User: The target is the antitoxin component of a toxin-antitoxin system, an Xre family protein from Veillonellaceae.

Its sequence, possibly a single domain, is: MHFDYIRLRARIREKLGSDVVFAARLGISKTSLSLRLNNQLHFSQRDIYNSMRILQIRPDEVGAYFFERPRCEEFYF

The starting nanobody is: QWQLVESGGGLVQAGGSLRLSCTASGFPFIPEFMGWYRQTAGNEREWVAWIDLDGYTQYADSVKGRFTISRDNAKNTVYLQMNSLKPEDTAVYYCAAIQIFAELGTPAMYWGQGTPVTVSS

Here is the predicted structure of the unmutated complex.
């Protein structure tokens, strides 16, 4: 399942300035973060929880940052 | 099978205090986030406070400095200490739990039935 991380990417820039800093705070490599942001690896529950503390995301905002569905032309219905 | 049971609501005079409790049971997991919402007639539920398993807290601006959320993880219970109550705090208070399942596409929200709080002037 693919998610649209546009809001998450914007929040990372806003709060931390770079993906390198965010990856370091999460305890993963920049490459691993890139795989997650490009839907090739999942954010774990722990990754999402830690991201919320690092980026100051409320629990009721989590859907907008981590679970937003893309407007995808793959759905031809 | 799962339950969130609130208690501690009631009638109190302005300037008074109440302590709400919410116990989670029947979940196959410990909810990562627990918190409180409140609702007045004709309005949407308003977020009040959240607490996570590590004790990190967040509060709505309208309650900061007056309300304190705390959690006893061993009892699966969350508390809301409400001090310096105002008539504007009159509402039905709902306990909430949120669990993030990476496979669901949205976080799972679990609600109690609510406990009414009335603050008289």

What is the site like?

Reply: It is mostly helical, mixing nonpolar target residues such as Ile48, Pro59, Val62 and Phe67 with Gln45, Tyr49, Arg53 and Asp60. Numbering is sequential along each chain, without an antibody scheme. All structures and binding effects here are computed, not measured.

User: Each step is compared with the incumbent, the best design so far. What does Gly105Glu in the binder's CDR3 do?

Reply: Predicted binding is about the same, so the starting design stays. Neither version is placed reliably on the target, leaving no contacts to interpret.

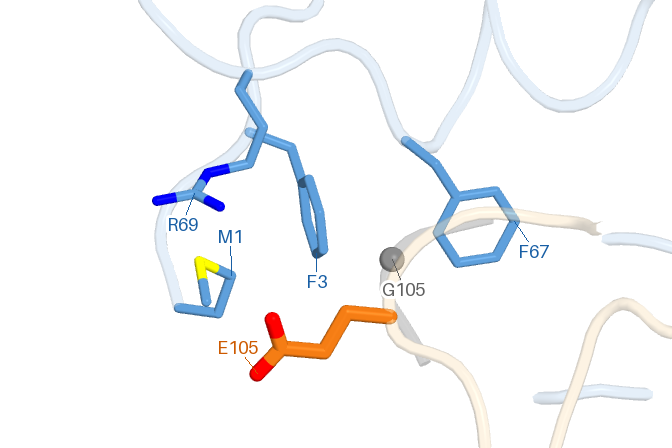
Gly105Glu is shown with the old residue gray, the new one orange, and target Met1, Phe3, Phe67 and Arg69 blue. Dashes in these pictures mark polar contacts in a single prediction; the discussion ignores those that don't recur across predictions.

User: And Ile100Phe, in the same loop?

Reply: It is predicted to bind no better or worse, and is dropped. With either a branched or an aromatic side chain here, the binder's placement is uncertain.

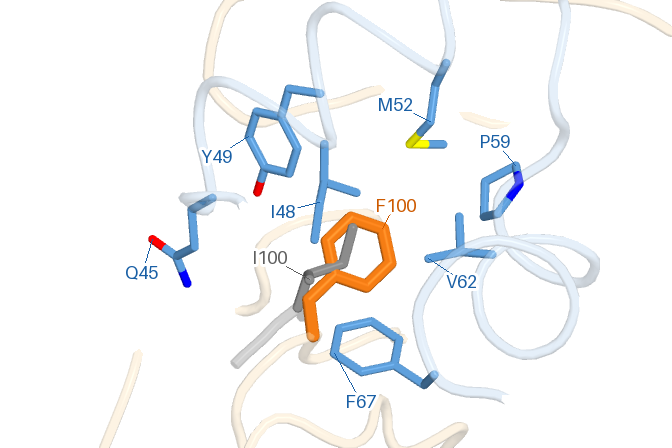
Ile100Phe appears with target residues including Gln45, Ile48 and Val62.

User: What about Trp50Arg in CDR2?

Reply: This design is predicted to bind worse, so Trp50 stays. A broad aromatic ring gives way to a flexible, charged chain, but without a dependable model of either complex, contacts cannot explain the loss.

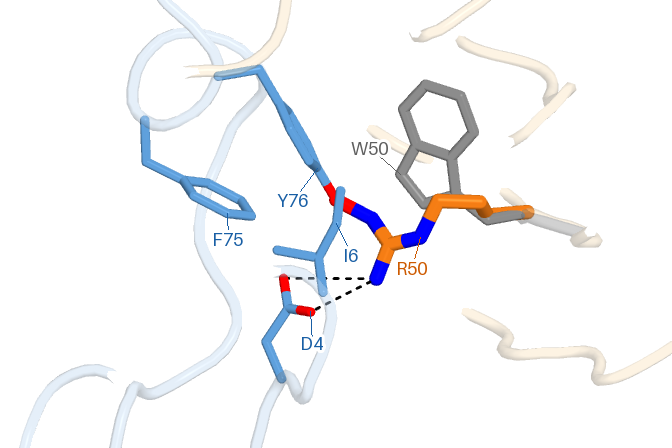
Trp50Arg is shown with target Asp4, Ile6, Phe75 and Tyr76, the old binder overlaid on the new pose.

User: How does Ile100Tyr fare?

Reply: The binding prediction hardly moves, and the starting design remains the incumbent. How it meets the target is unresolved with either residue.

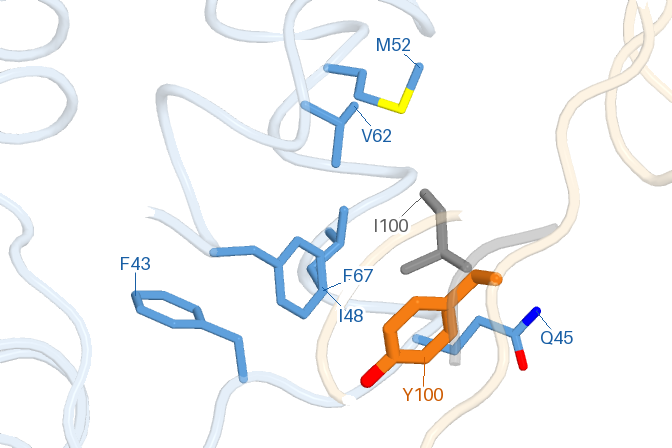
Ile100Tyr appears with target residues including Phe43, Gln45 and Ile48.

User: What happens with Pro107Tyr in CDR3?

Reply: It is predicted to bind far better and becomes the incumbent. Where the proline version has no trustworthy placement, Tyr107 rests against target Val62, Gly63 and Phe67. A flat ring plausibly suits this nonpolar patch, where glycine leaves room for a close approach. Removing proline may also free the loop's backbone.

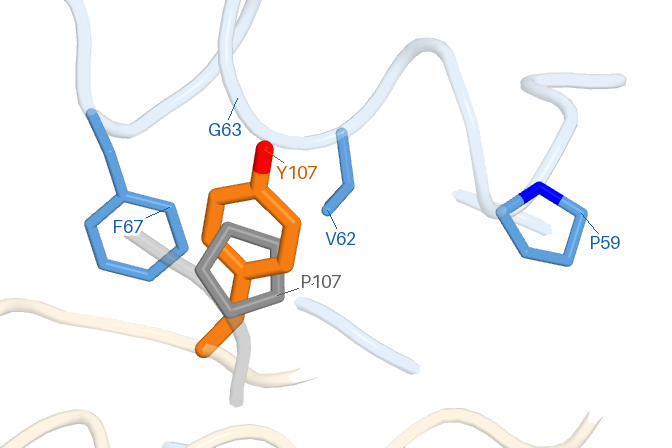
Pro107Tyr is shown with target Pro59, Val62, Gly63 and Phe67.

User: With Tyr107 carried forward, what does Met109Glu in CDR3 do?

Reply: Expected binding stays level, and the substitution is not kept. Methionine lies against target Pro59, whereas glutamate only grazes target Asp60. Elsewhere, binder Glu32 and Asp52 gain hydrogen bonds to target Gln45 and Tyr49 respectively, while binder Ile100 loses its packing with Tyr49. These changes may offset one another.

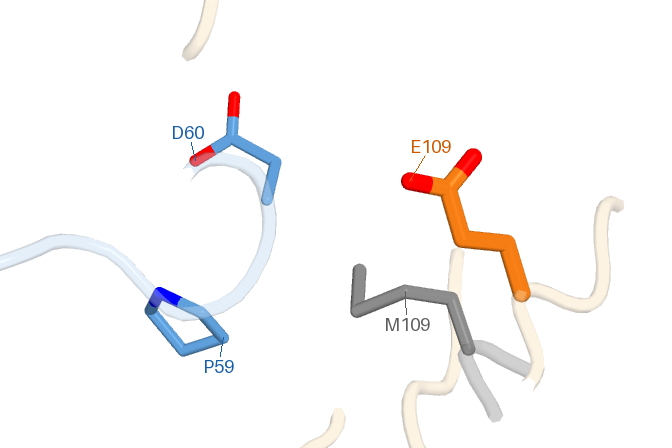
Met109Glu appears with target Pro59 and Asp60.

User: And Ala102Arg, also in CDR3?

Reply: The arginine version is predicted to bind worse and is set aside. Alanine sits against target Ser44 and Gln45. Arginine keeps both, reaches target His42 and hydrogen bonds to the backbone of target Phe43, so contacts alone do not explain the decline. Confining a long, charged chain and stripping away its water may cost more than they repay.

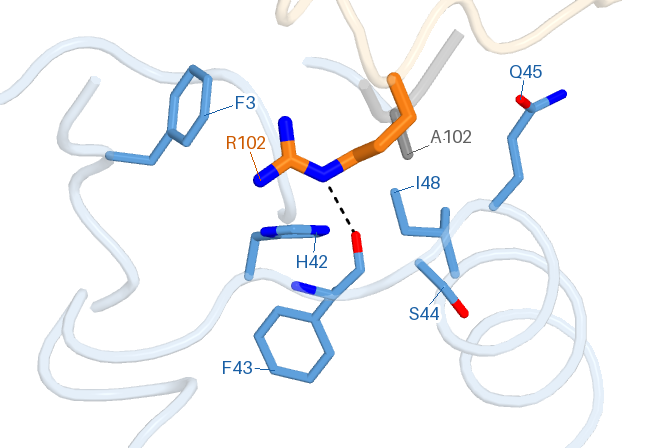
Ala102Arg is shown with target residues including His42, Phe43, Ser44 and Gln45.

User: What does Ile100Phe do in the current incumbent?

Reply: Here it is predicted to bind far worse, so isoleucine stays. Ile100 nestles among target Gln45, Ile48, Tyr49, Val62 and Phe67, with backbone hydrogen bonds to Gln45 and Tyr49. Phenylalanine retains Gln45 and Val62 and adds target Met52, but loses the rest. Binder Glu32 also leaves Tyr49, although binder Asp52 and Asp54 gain hydrogen bonds to it. The ring probably fits this hollow poorly, a cost that may have been hidden while the binder had no settled position.

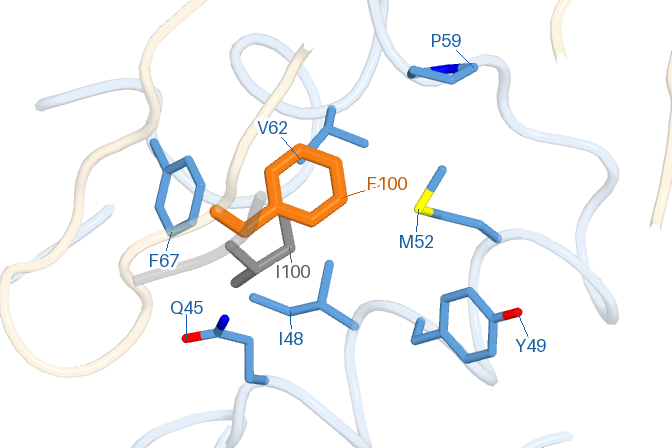
Ile100Phe appears with target residues including Gln45, Tyr49, Met52 and Val62.

User: And Ile100Tyr on this same background?

Reply: It too is predicted to bind far worse and is discarded. Isoleucine's close fit gives way to a complex that cannot be modelled reliably. Together with phenylalanine, this suggests the hollow disfavors bulky rings.

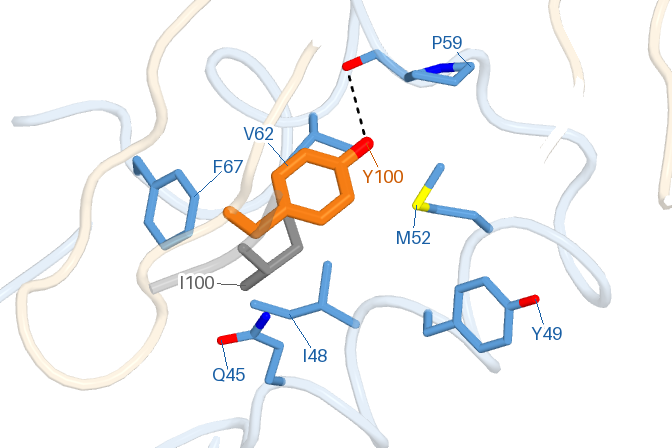
Ile100Tyr is shown with target residues including Ile48, Val62 and Phe67.

User: What comes of Glu32Leu in CDR1?

Reply: Predicted binding is far better, making this the new incumbent. Glutamate leans on target Tyr49, while leucine contacts both Tyr49 and target Gln45. Binder Asp52 and Leu53 also settle against Tyr49, with Leu53 adding a backbone hydrogen bond, though binder Ile100 loses its Tyr49 packing and its backbone bond to Gln45. Leucine is probably easier to bury beside an aromatic ring than a carboxylate is, and may help CDR2 close in.

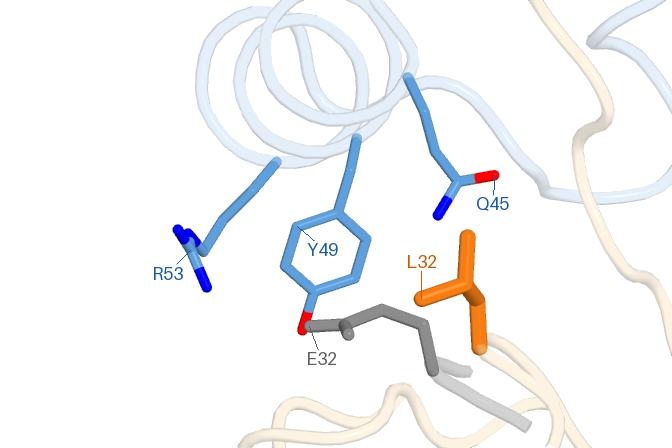
Glu32Leu appears with target Gln45, Tyr49 and Arg53.

User: With Leu32 and Tyr107 in place, what about Gly105Tyr?

Reply: It is predicted to bind about equally well, so glycine remains. Glycine skims target Met1, Phe3 and Phe67, whereas tyrosine makes fuller contact with Met1 and Phe3. Covering these loop residues apparently adds little.

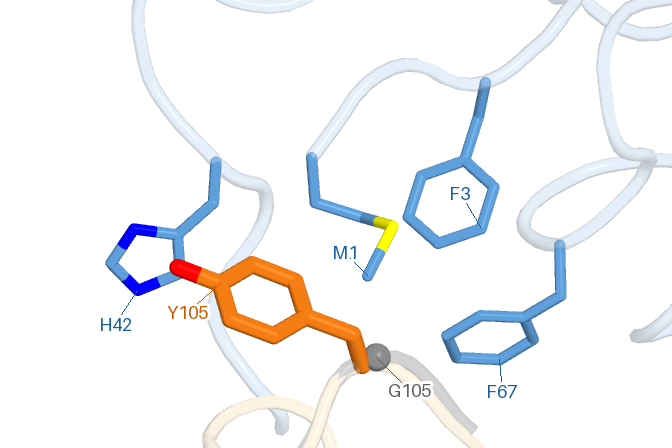
Gly105Tyr is shown with target Met1, Phe3, His42 and Phe67.

User: How does Leu53Phe in CDR2 compare?

Reply: Modelled binding is essentially unchanged, and the incumbent stands. Both side chains lie against target Tyr49, though leucine's backbone hydrogen bond to it disappears. Either nonpolar group seems able to cover that ring.

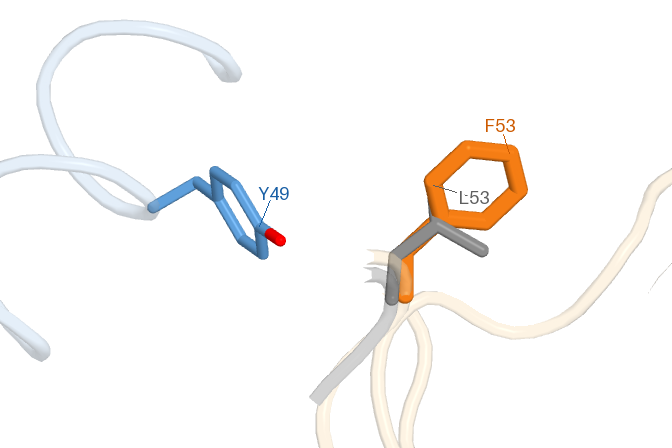
Leu53Phe appears with target Tyr49.

User: And Phe101Leu in CDR3?

Reply: No real difference in binding is predicted, and it is not adopted. Phenylalanine only brushes target Gln45, and leucine has no lasting contact, while binder Ile100 regains its packing with target Tyr49. Position 101 appears to contribute little directly.

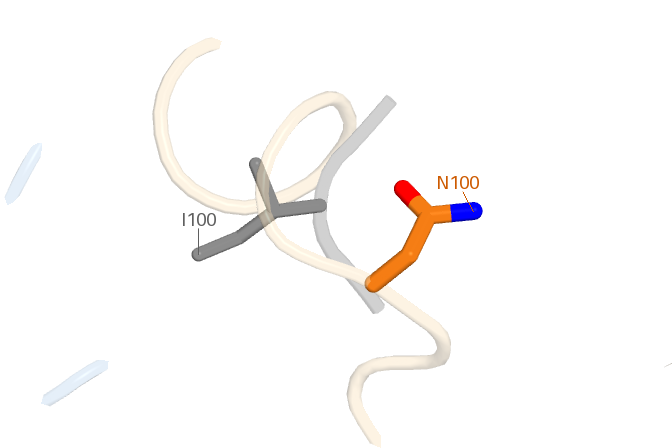
Ile100Asn is shown with the old binder overlaid on the new pose.

User: That pairs two separate steps, with Ile100Asn in CDR3 coming before Phe101Leu. What does each do, in order?

Reply: Ile100Asn is predicted to bind far worse and is rejected. Isoleucine contacts target Gln45, Ile48, Val62 and Phe67, whereas asparagine holds none steadily, and the binder shifts. Binder Leu32 loses target Gln45 and Tyr49, despite new hydrogen bonds from binder Trp50 to target Asp60 and binder Gln58 to the backbone of target Ile57. A polar amide probably cannot anchor this largely nonpolar hollow. Phe101Leu then follows on the unchanged incumbent, leaving predicted binding level.

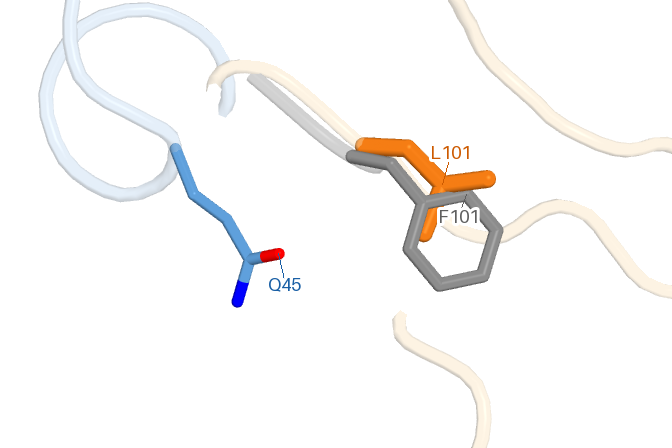
Phe101Leu appears with target Gln45.

User: What does Gln99Ile in CDR3 do?

Reply: It is predicted to bind far worse, so glutamine stays. Glutamine has only a glancing contact with target Gln45, and isoleucine has none that persists. Binder Leu32, Leu53 and Ala102 lose packing with target Gln45, Tyr49 and Ser44 respectively, although binder Ile100 and Ala102 gain backbone hydrogen bonds to Gln45. The effect looks indirect, perhaps arising from a change in loop shape.

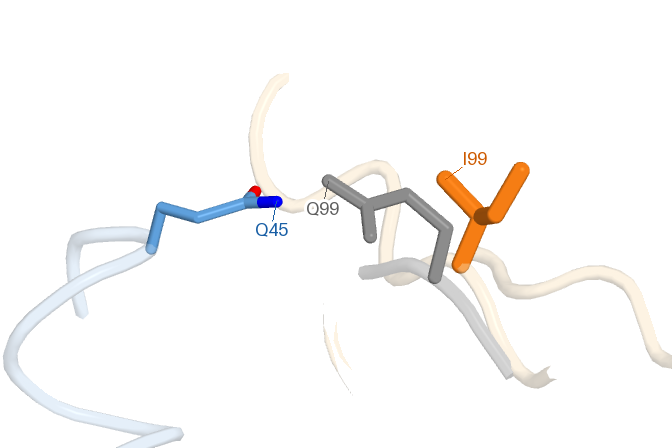
Gln99Ile is shown with target Gln45.

User: And Thr106Pro, in that loop too?

Reply: Far worse binding is predicted, and the incumbent is retained. Threonine lightly meets target Phe67, but with proline the binder's position becomes uncertain. Proline restricts the backbone and removes an amide hydrogen, which might displace neighboring Tyr107.

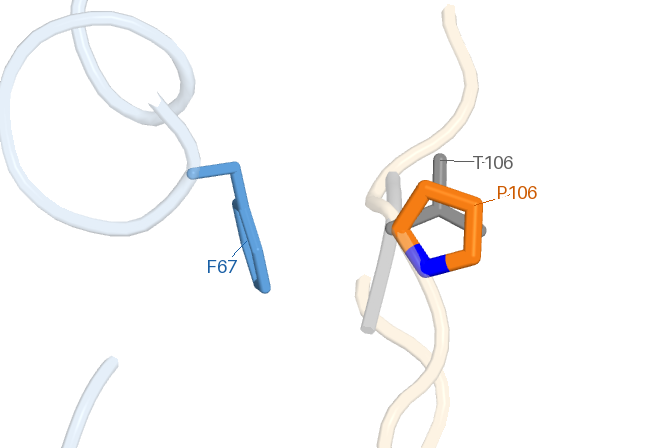
Thr106Pro appears with target Phe67.

User: Which design comes out best overall?

Reply: The one carrying Glu32Leu and Pro107Tyr, which is predicted to bind far better than the start and has a confidently modelled interface.

Its sequence is: QWQLVESGGGLVQAGGSLRLSCTASGFPFIPLFMGWYRQTAGNEREWVAWIDLDGYTQYADSVKGRFTISRDNAKNTVYLQMNSLKPEDTAVYYCAAIQIFAELGTYAMYWGQGTPVTVSS

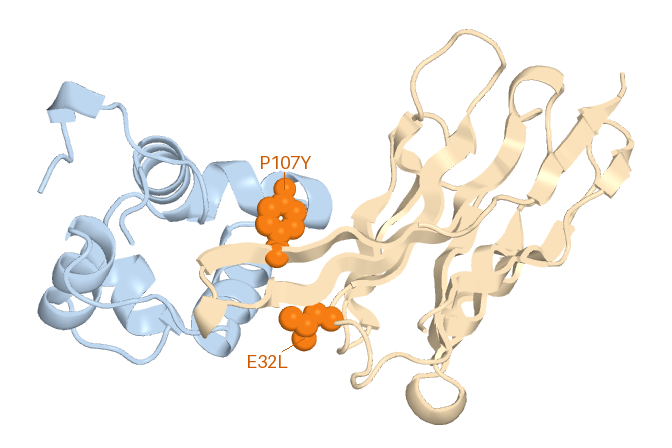
The whole final complex shows the target in pale blue and the binder in pale orange, with the Glu32Leu and Pro107Tyr side chains as orange spheres.

User: So what does this target want from a binder?

Reply: The predictions favor well-fitted nonpolar anchors: tyrosine at binder position 107 against target Val62, Gly63 and Phe67; leucine at 32 beside target Gln45 and Tyr49; and branched, aliphatic isoleucine at 100 among target Gln45, Ile48, Val62 and Phe67. Small alanine is preferred to arginine at 102.

Around these, binder Phe33 and Trp50 cover target Pro59, binder Asp54 forms a salt bridge with target Arg53, and binder Tyr37 hydrogen bonds to target Asp60, though of these only Trp50 is varied.

Extra contacts alone do not ensure better predicted binding, and the substitutions at 53, 101, 105 and 109 make little difference. The predictions favor avoiding aromatic rings or a polar amide at 100 and arginine at 50, and keeping Gln99 and Thr106, which may shape CDR3 despite scarcely reaching the target.